# Side-chain swaps in a minibinder against a hydrogenase maturation protease

The target was a hydrogenase maturation protease from the Terrabacteria group.

Target sequence: METVIIGCGNLLRGDDGVGPILIRRLWELGLPPGVRVVDGGTAGMDVAFQMRGAARVIIVDASRTGAAPGSLYRVPGATLEQIPPPQGMNLHAFRWDYALAFARWLLKEEYPRDVTVYLIEGACFDPGAPLSQAVTVSVESLAHQMLTELNASLQRT

Starting binder sequence: QYRFTLDEIEKIANGEEVEGAEQSIFNDSDDPEKRMYLILANTKEGLLILKKVGKKLTRTLIEPI

Predicted starting complex, target first:
């Protein structure tokens, strides 16, 4: 059983880089057996390709709602049921929800049954900005929480 | 309990900017019954996810972890 953790976002735009940075941190801490991490970039096709055939997928991305920076949310993948892929509209940065909707449409029966999204509220999205302190703290916290949960998963039979 | 009025939710769903919300457009048809949006709204209780598919609006509240 394979779990794929996909970090989405743009490393060049401040806190929008939280996904790629989190997966790098998970790699550094040591991945459990059957877990791999992937930089999903900013393209839905890459995300769909990486999800194919996985038993479980975890997406990590930023949110920008004005909540306290570093706020963490766990969103069920089922939230996107019945939403078609984007219709080529002039969209903002490619986001977790567009990528998952596209993957669901493309993969059909091969779409993973267990999809979870972690959102980390960003403070600053300026080009060239570093990850904010609040987001950095939340990255460390979430990375450890995820590894604890993934290791506990391996113990269940 | 939601903080946004129904009118504010409708504005968000139609692509208008509302403070404290982030939207994703999946179908921006001139026909309101064909419009499809996902809206993330910051509330005191947590992250409110609004999913509009045609005339149906679904609400899911996600508490911070």
């Amino acid at each position: 059983m394979e779990t794929v953790i996909i970090g989405c976002g743009n490393l060049l735009r401040g806190d929008d880089g939280v996904g790629p940075i989190l997966i790098r941190r998970l790699w550094e801490l040591g991945l459990p057996p059957g877990v791999r991490v992937v930089d999903g970039g900013t393209a839905g096709m890459d995300v769909a390709f990486q999800m194919r055939g996985a038993a479980r997928v975890i997406i990590v991305d930023a949110s920008r709602t004005g909540a306290a920076p570093g706020s963490l949310y766990r969103v069920p993948g089922a939230t996107l049921e019945q939403i078609p892929p984007p219709q080529g509209m002039n969209l903002h940065a490619f986001r977790w929800d567009y990528a998952l909707a596209f993957a669901r449409w493309l993969l059909k029966e091969e779409y993973p049954r267990d999809v979870t999204v972690y959102l980390i509220e960003g403070a600053c999205f300026d080009p060239g900005a570093p990850l904010s302190q609040a987001v950095t703290v939340s990255v460390e916290s979430l990375a450890h929480q995820m590894l604890t949960e993934l290791n506990a998963s391996l113990q269940r039979t | 309990q939601y903080r946004f009025t129904l009118d504010e939710i409708e504005k968000i769903a139609n692509g208008e900017e509302v403070e404290g919300a982030e939207q994703s457009i999946f179908n921006d048809s001139d026909d309101p019954e064909k419009r499809m949006y996902l809206i993330l709204a910051n509330t005191k209780e947590g992250l409110l996810i609004l999913k509009k598919v045609g005339k149906k609006l679904t609400r899911t509240l996600i508490e911070p972890i």

All structures and binding changes described here were predicted by computation, not measured.

## 1. Positions 22 and 47

Were the binder to take on E to Q at position 22 and L to F at position 47, the predicted result would be weaker binding. In the first strand, Q22 kept the hydrogen bond to the backbone of target R64 but, being neutral, lost the salt bridge to target R95. In the third strand, F47 extended beyond target Y73 to T65 and L119. Either lost charge or added bulk could have been responsible. The starting design remained the incumbent.

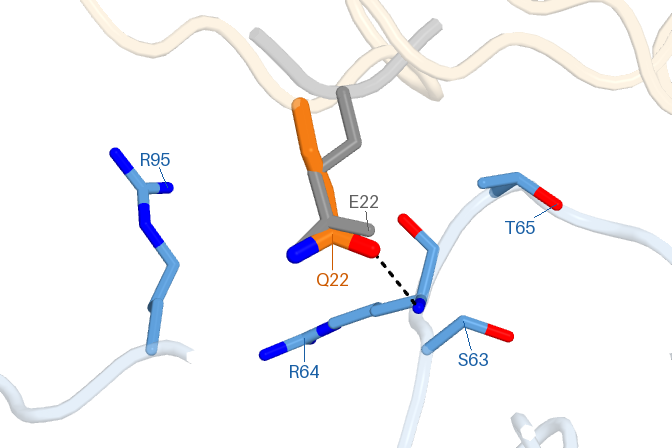
E to Q at position 22 beside target S63, R64, T65 and R95, with the old side chain gray, the new one orange and target residues blue. Each close-up shows one of several predicted models, with close polar atoms joined by dashes; the text follows the consensus of the predictions, so the two can differ.

## 2. Positions 22 and 63

Following E to K at position 22 and E to N at position 63, predicted binding was reduced. The candidate could not be placed reliably, so its contacts were unknown. A lysine near target R64 and R95 might be repelled, whereas binder E63, in a loop, had only grazed target L72 and Y73. Charge reversal was thus a plausible but unisolated cause.

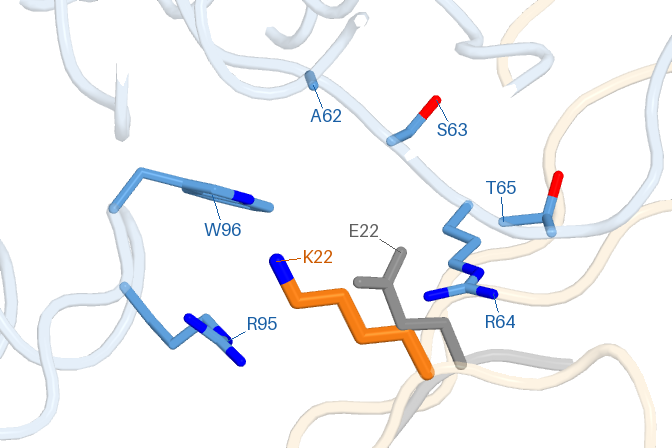
E to K at position 22, with target S63, R64, T65, R95 and W96.

## 3. Positions 26 and 42

Following F to V at position 26 and N to V at position 42, the modelled complex was less stable, and its geometry was uncertain. Binder F26 had nestled among target I83, P86, D97, Y98 and A101, a space valine would probably underfill. Binder N42, in the second strand, had hydrogen-bonded to the backbone of target G66, which a valine side chain cannot do.

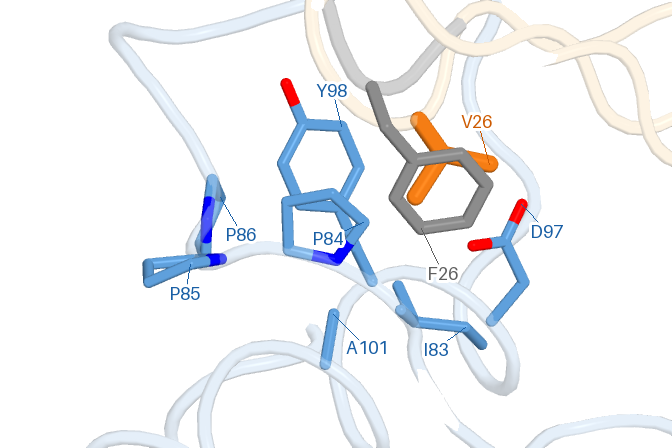
F to V at position 26, with target I83, P86, D97, Y98 and A101.

## 4. Positions 25 and 40

Versus the incumbent, the candidate with I to L at position 25 and L to I at position 40 was predicted to bind worse. Binder L25 preserved the backbone hydrogen bond to target Y98, I40 still lay against target W96, and L47 additionally reached target T65. These contacts did not explain the loss, although altered branching could have subtly changed the fit of either strand.

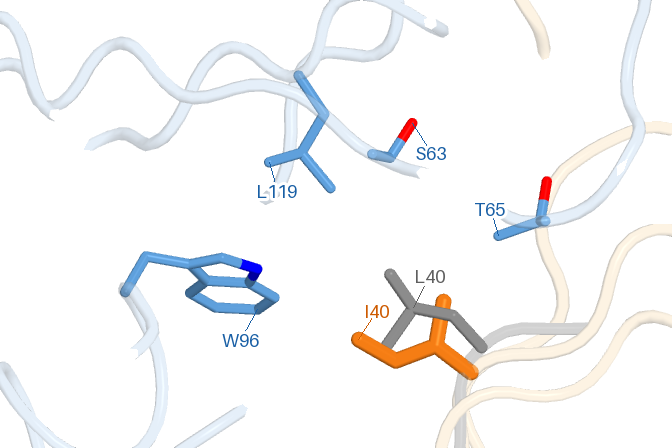
L to I at position 40, with target S63, T65, W96 and L119.

## 5. Position 28

Were the binder to take on D to E at position 28, the expected result would be essentially unchanged binding. Neither acid made lasting contact with the target from this loop, so an extra methylene with the same charge presumably mattered little. The swap was not retained.

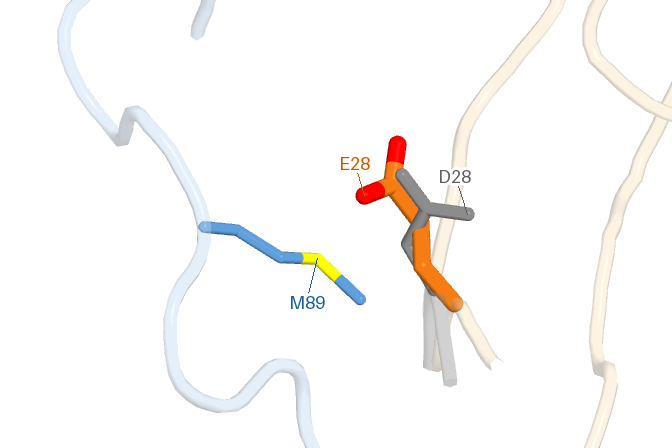
D to E at position 28, with target M89.

## 6. Positions 22 and 23

Following E to D at position 22 and Q to D at position 23, computed binding was reduced. Binder D22 kept the salt bridge to target R95 but lost both packing and hydrogen bonding with target R64. Binder D23 only brushed R95, and N42 gained packing with target G66. Glutamate's reach may therefore have mattered alongside its charge, though the second swap confounded this reading.

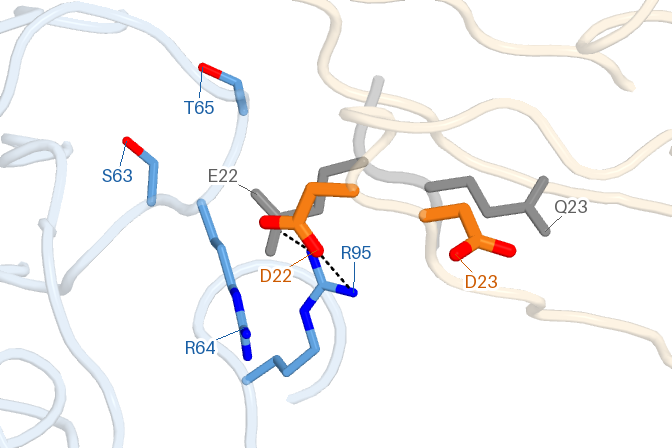
E to D at position 22 and Q to D at position 23, with target S63, R64, T65 and R95.

## 7. Positions 26 and 40

Following F to R at position 26 and L to Y at position 40, the predicted complex was less stable. No dependable binding arrangement emerged. Arginine would bring charge into the largely nonpolar surroundings of binder F26, and tyrosine might crowd target W96, against which leucine had rested. Either could have disrupted the fit.

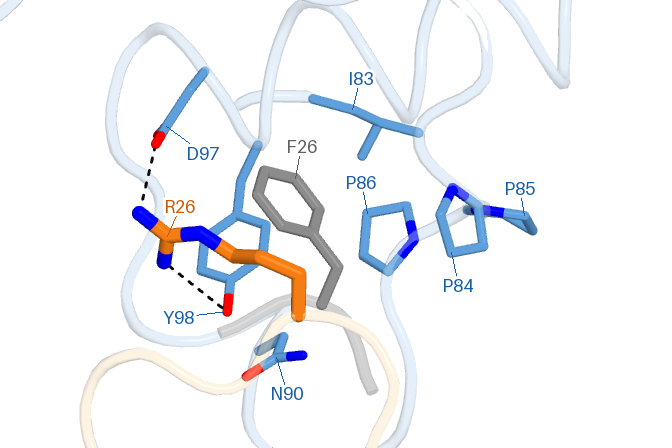
F to R at position 26, with target I83, P84, P86, D97 and Y98.

## 8. Positions 36 and 63

Versus the incumbent, the candidate with M to D at position 36 and E to P at position 63 was predicted to bind better. In the second strand, D36 touched target P84 as methionine had, and binder F26 now reached P84 too. Binder P63 only skimmed target Y73. Proline may have stiffened the loop preceding binder P64 and I65, which both met the target, but neither swap was tested alone. Both were carried forward in the new incumbent.

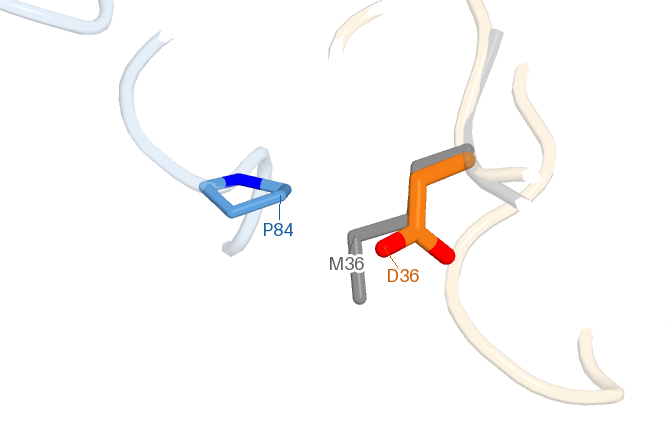
M to D at position 36, with target P84.

## 9. Position 47

Were the binder to take on L to F at position 47, the predicted result would be a large loss of binding. Leucine had sat against target Y73, while the phenylalanine candidate had no trustworthy placement. The ring was probably too bulky or rigid for this site. It may also have hurt candidate 1, although it had been accommodated in that different background.

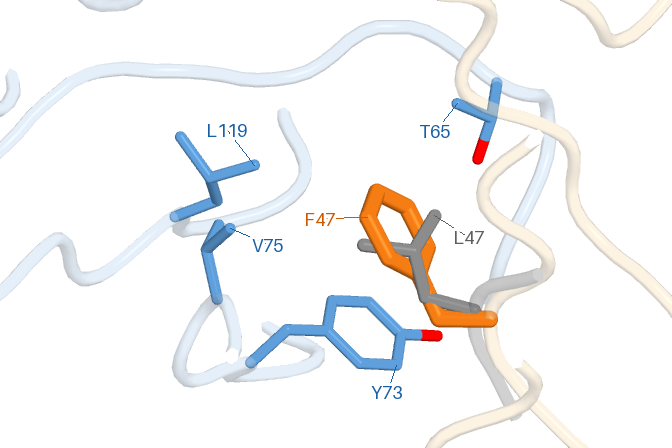
L to F at position 47, with target T65, Y73, V75 and L119.

## 10. Position 4

Following F to Y at position 4, predicted binding was enhanced. Neither ring, in a loop near the binder's N terminus, consistently touched the target. Binder N42, however, regained the hydrogen bond to the backbone of target G66 seen in the starting design. The added hydroxyl may have acted indirectly through the binder's fold. This candidate became the incumbent.

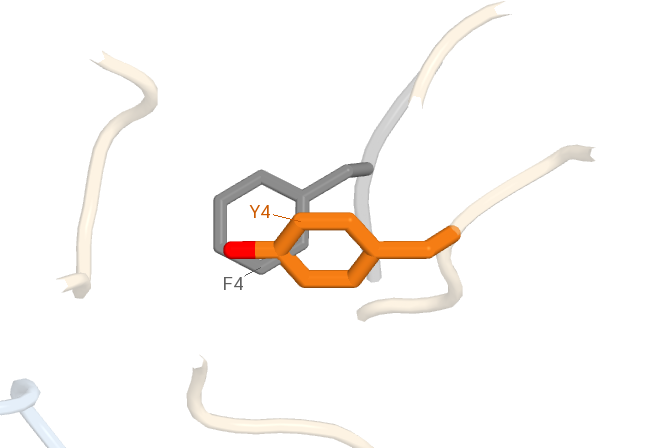
F to Y at position 4, with no target residue near enough to be drawn.

## 11. Positions 22 and 25

Following E to D at position 22 and I to L at position 25, the modelled complex was much less stable. Binder E22 had engaged target S63, R64, T65 and R95, and the backbone of binder I25 had hydrogen-bonded to target Y98. Neither replacement held any persistent contact, suggesting that the first strand had shifted. Each swap had appeared in an earlier weaker candidate, but never alone.

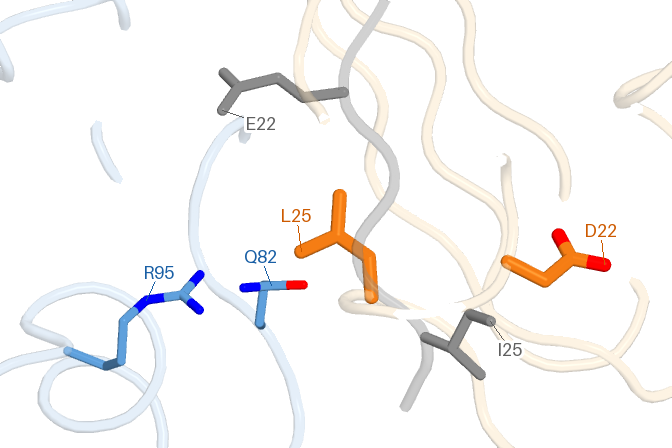
E to D at position 22 and I to L at position 25, with target Q82 and R95 and the old binder laid onto the new pose.

## 12. Position 24

Versus the incumbent, S to W at position 24 was predicted to bind far worse. Serine had hydrogen-bonded to target D97 and lain against Y98. Tryptophan instead spread over target I83, P86, D97, Y98 and A101, the patch used by binder F26. Although binder N42 gained packing with target G66, F26 lost target P86, E22 lost its salt bridge, and I25 lost its backbone hydrogen bond. The indole apparently competed with F26 and dislodged the strand.

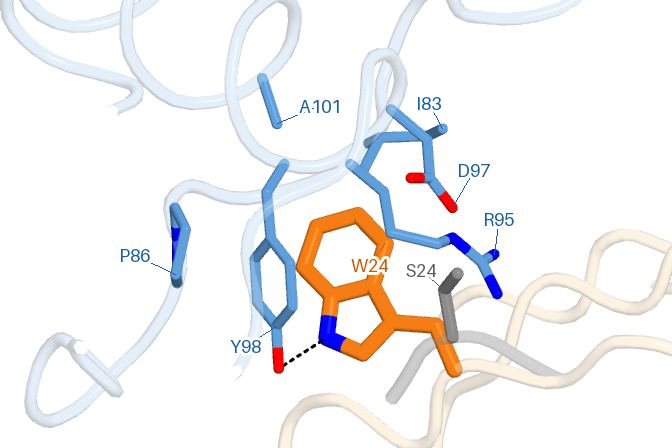
S to W at position 24, with target I83, P86, R95, D97, Y98 and A101.

## 13. Position 27

Were the binder to take on N to H at position 27, the expected result would be weaker binding. Both side chains made only glancing contact with target Q87 from the first strand. Farther away, binder V53 lost contact with target I83. The ring may have nudged the binder, but the local contacts offered no clear explanation.

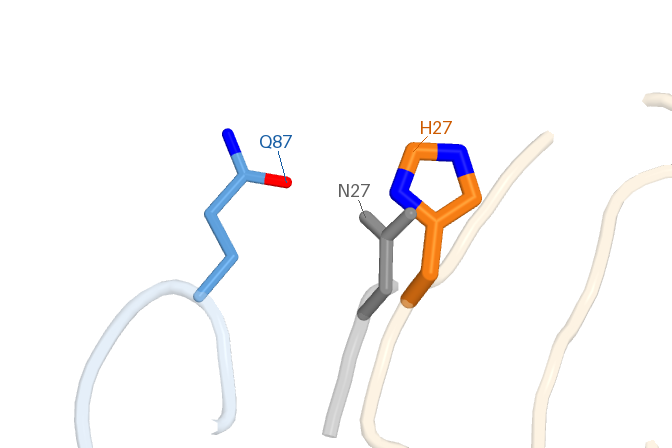
N to H at position 27, with target Q87.

## 14. Position 12

Following I to L at position 12, computed binding was enhanced. This position, in the binder's helix, had no sustained target contact with either residue. In the third strand, binder K51 gained packing against target T79, and V53 against target Q82. Leucine generally suits helices better than isoleucine and may have adjusted how the helix supported the sheet. The swap was kept in the new incumbent.

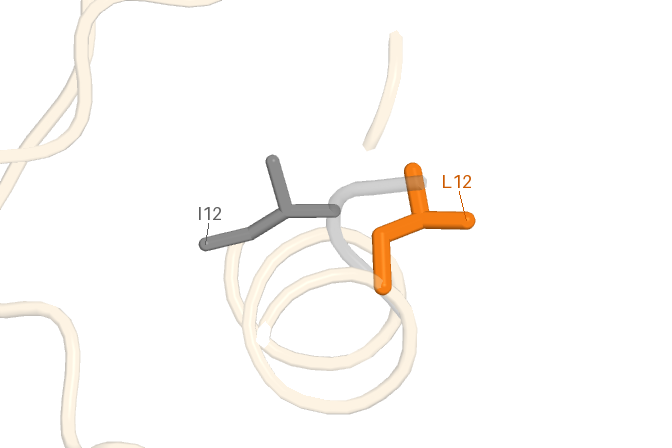
I to L at position 12, with the old binder laid onto the new pose and no target residue close enough to be drawn.

## 15. Positions 19 and 51

Following E to D at position 19 and K to L at position 51, the predicted complex was much less stable. Binder D19 lost a marginal contact with target T65. Binder L51 lay against target Q82 and I83 but could not replace lysine's hydrogen bonds to the backbone of target T79 and E81. Binder T58 and T60 formed new hydrogen bonds, while E22, F26 and L38 each shed some packing. Removing the lysine amine was the likelier cause, though it was not isolated.

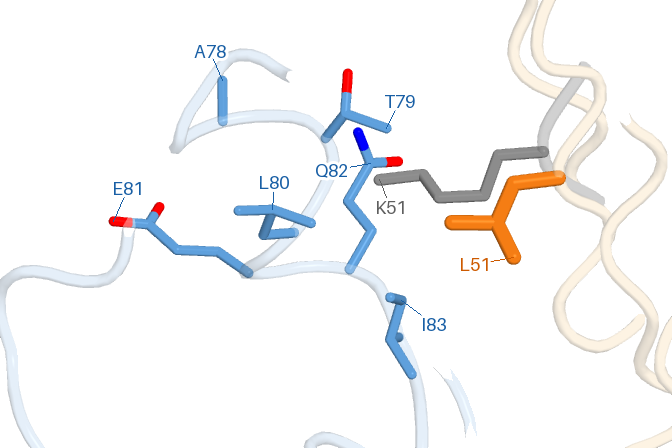
K to L at position 51, with target T79, L80, E81, Q82 and I83.

## 16. Positions 27 and 42

Versus the incumbent, the candidate with N to D at position 27 and N to F at position 42 was predicted to bind worse. Binder D27 lost the hydrogen bond that N27 by then made to target Q87. Binder F42 covered target T65, G66 and A67 but gave up the hydrogen bond to G66. The first strand also rearranged: A21 gained a backbone hydrogen bond to target T65, while S24 lost its hydrogen bond to target R95. The new contacts apparently did not offset the lost ones.

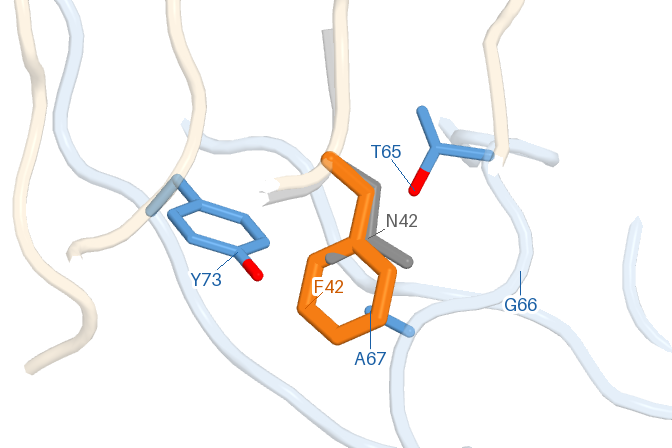
N to F at position 42, with target T65, G66, A67 and Y73.

## Final design and interface preferences

Candidate 14 was the best overall, with a confidently modelled interface and far better predicted binding than the start. It carried F to Y at position 4, I to L at position 12, M to D at position 36 and E to P at position 63.

Final binder sequence: QYRYTLDEIEKLANGEEVEGAEQSIFNDSDDPEKRDYLILANTKEGLLILKKVGKKLTRTLIPPI

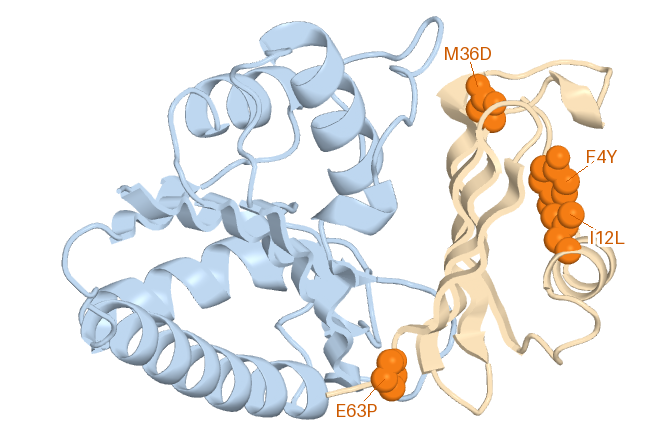
The whole final complex, with the target pale blue, the binder pale orange and side chains differing from the start as orange spheres.

The predictions favored preserving the binder's main contact residues while adjusting peripheral or noncontacting positions. The first strand was best served by glutamate at 22 reaching target R64, a small polar residue at 24 bonding to target R95 and D97, and phenylalanine at 26 against the patch around target I83, P86 and Y98. Binder I25 and I65 supplied backbone hydrogen bonds to target Y98 and L72, respectively.

Elsewhere, the models favored moderate aliphatic side chains, with binder L40 against target W96 and L47 against target Y73. They also favored hydrogen-bonding side chains: binder N27 for target Q87, N42 for the backbone of G66, and K51 for the backbone of T79 and E81.

The clearest changes to avoid, each tested alone, were tryptophan at 24, phenylalanine at 47 and, less severely, histidine at 27. Paired swaps also argued, less conclusively, against shortening E22 or changing its charge, replacing F26, exchanging leucine and isoleucine at 25 or 40, and making positions 42 or 51 nonpolar.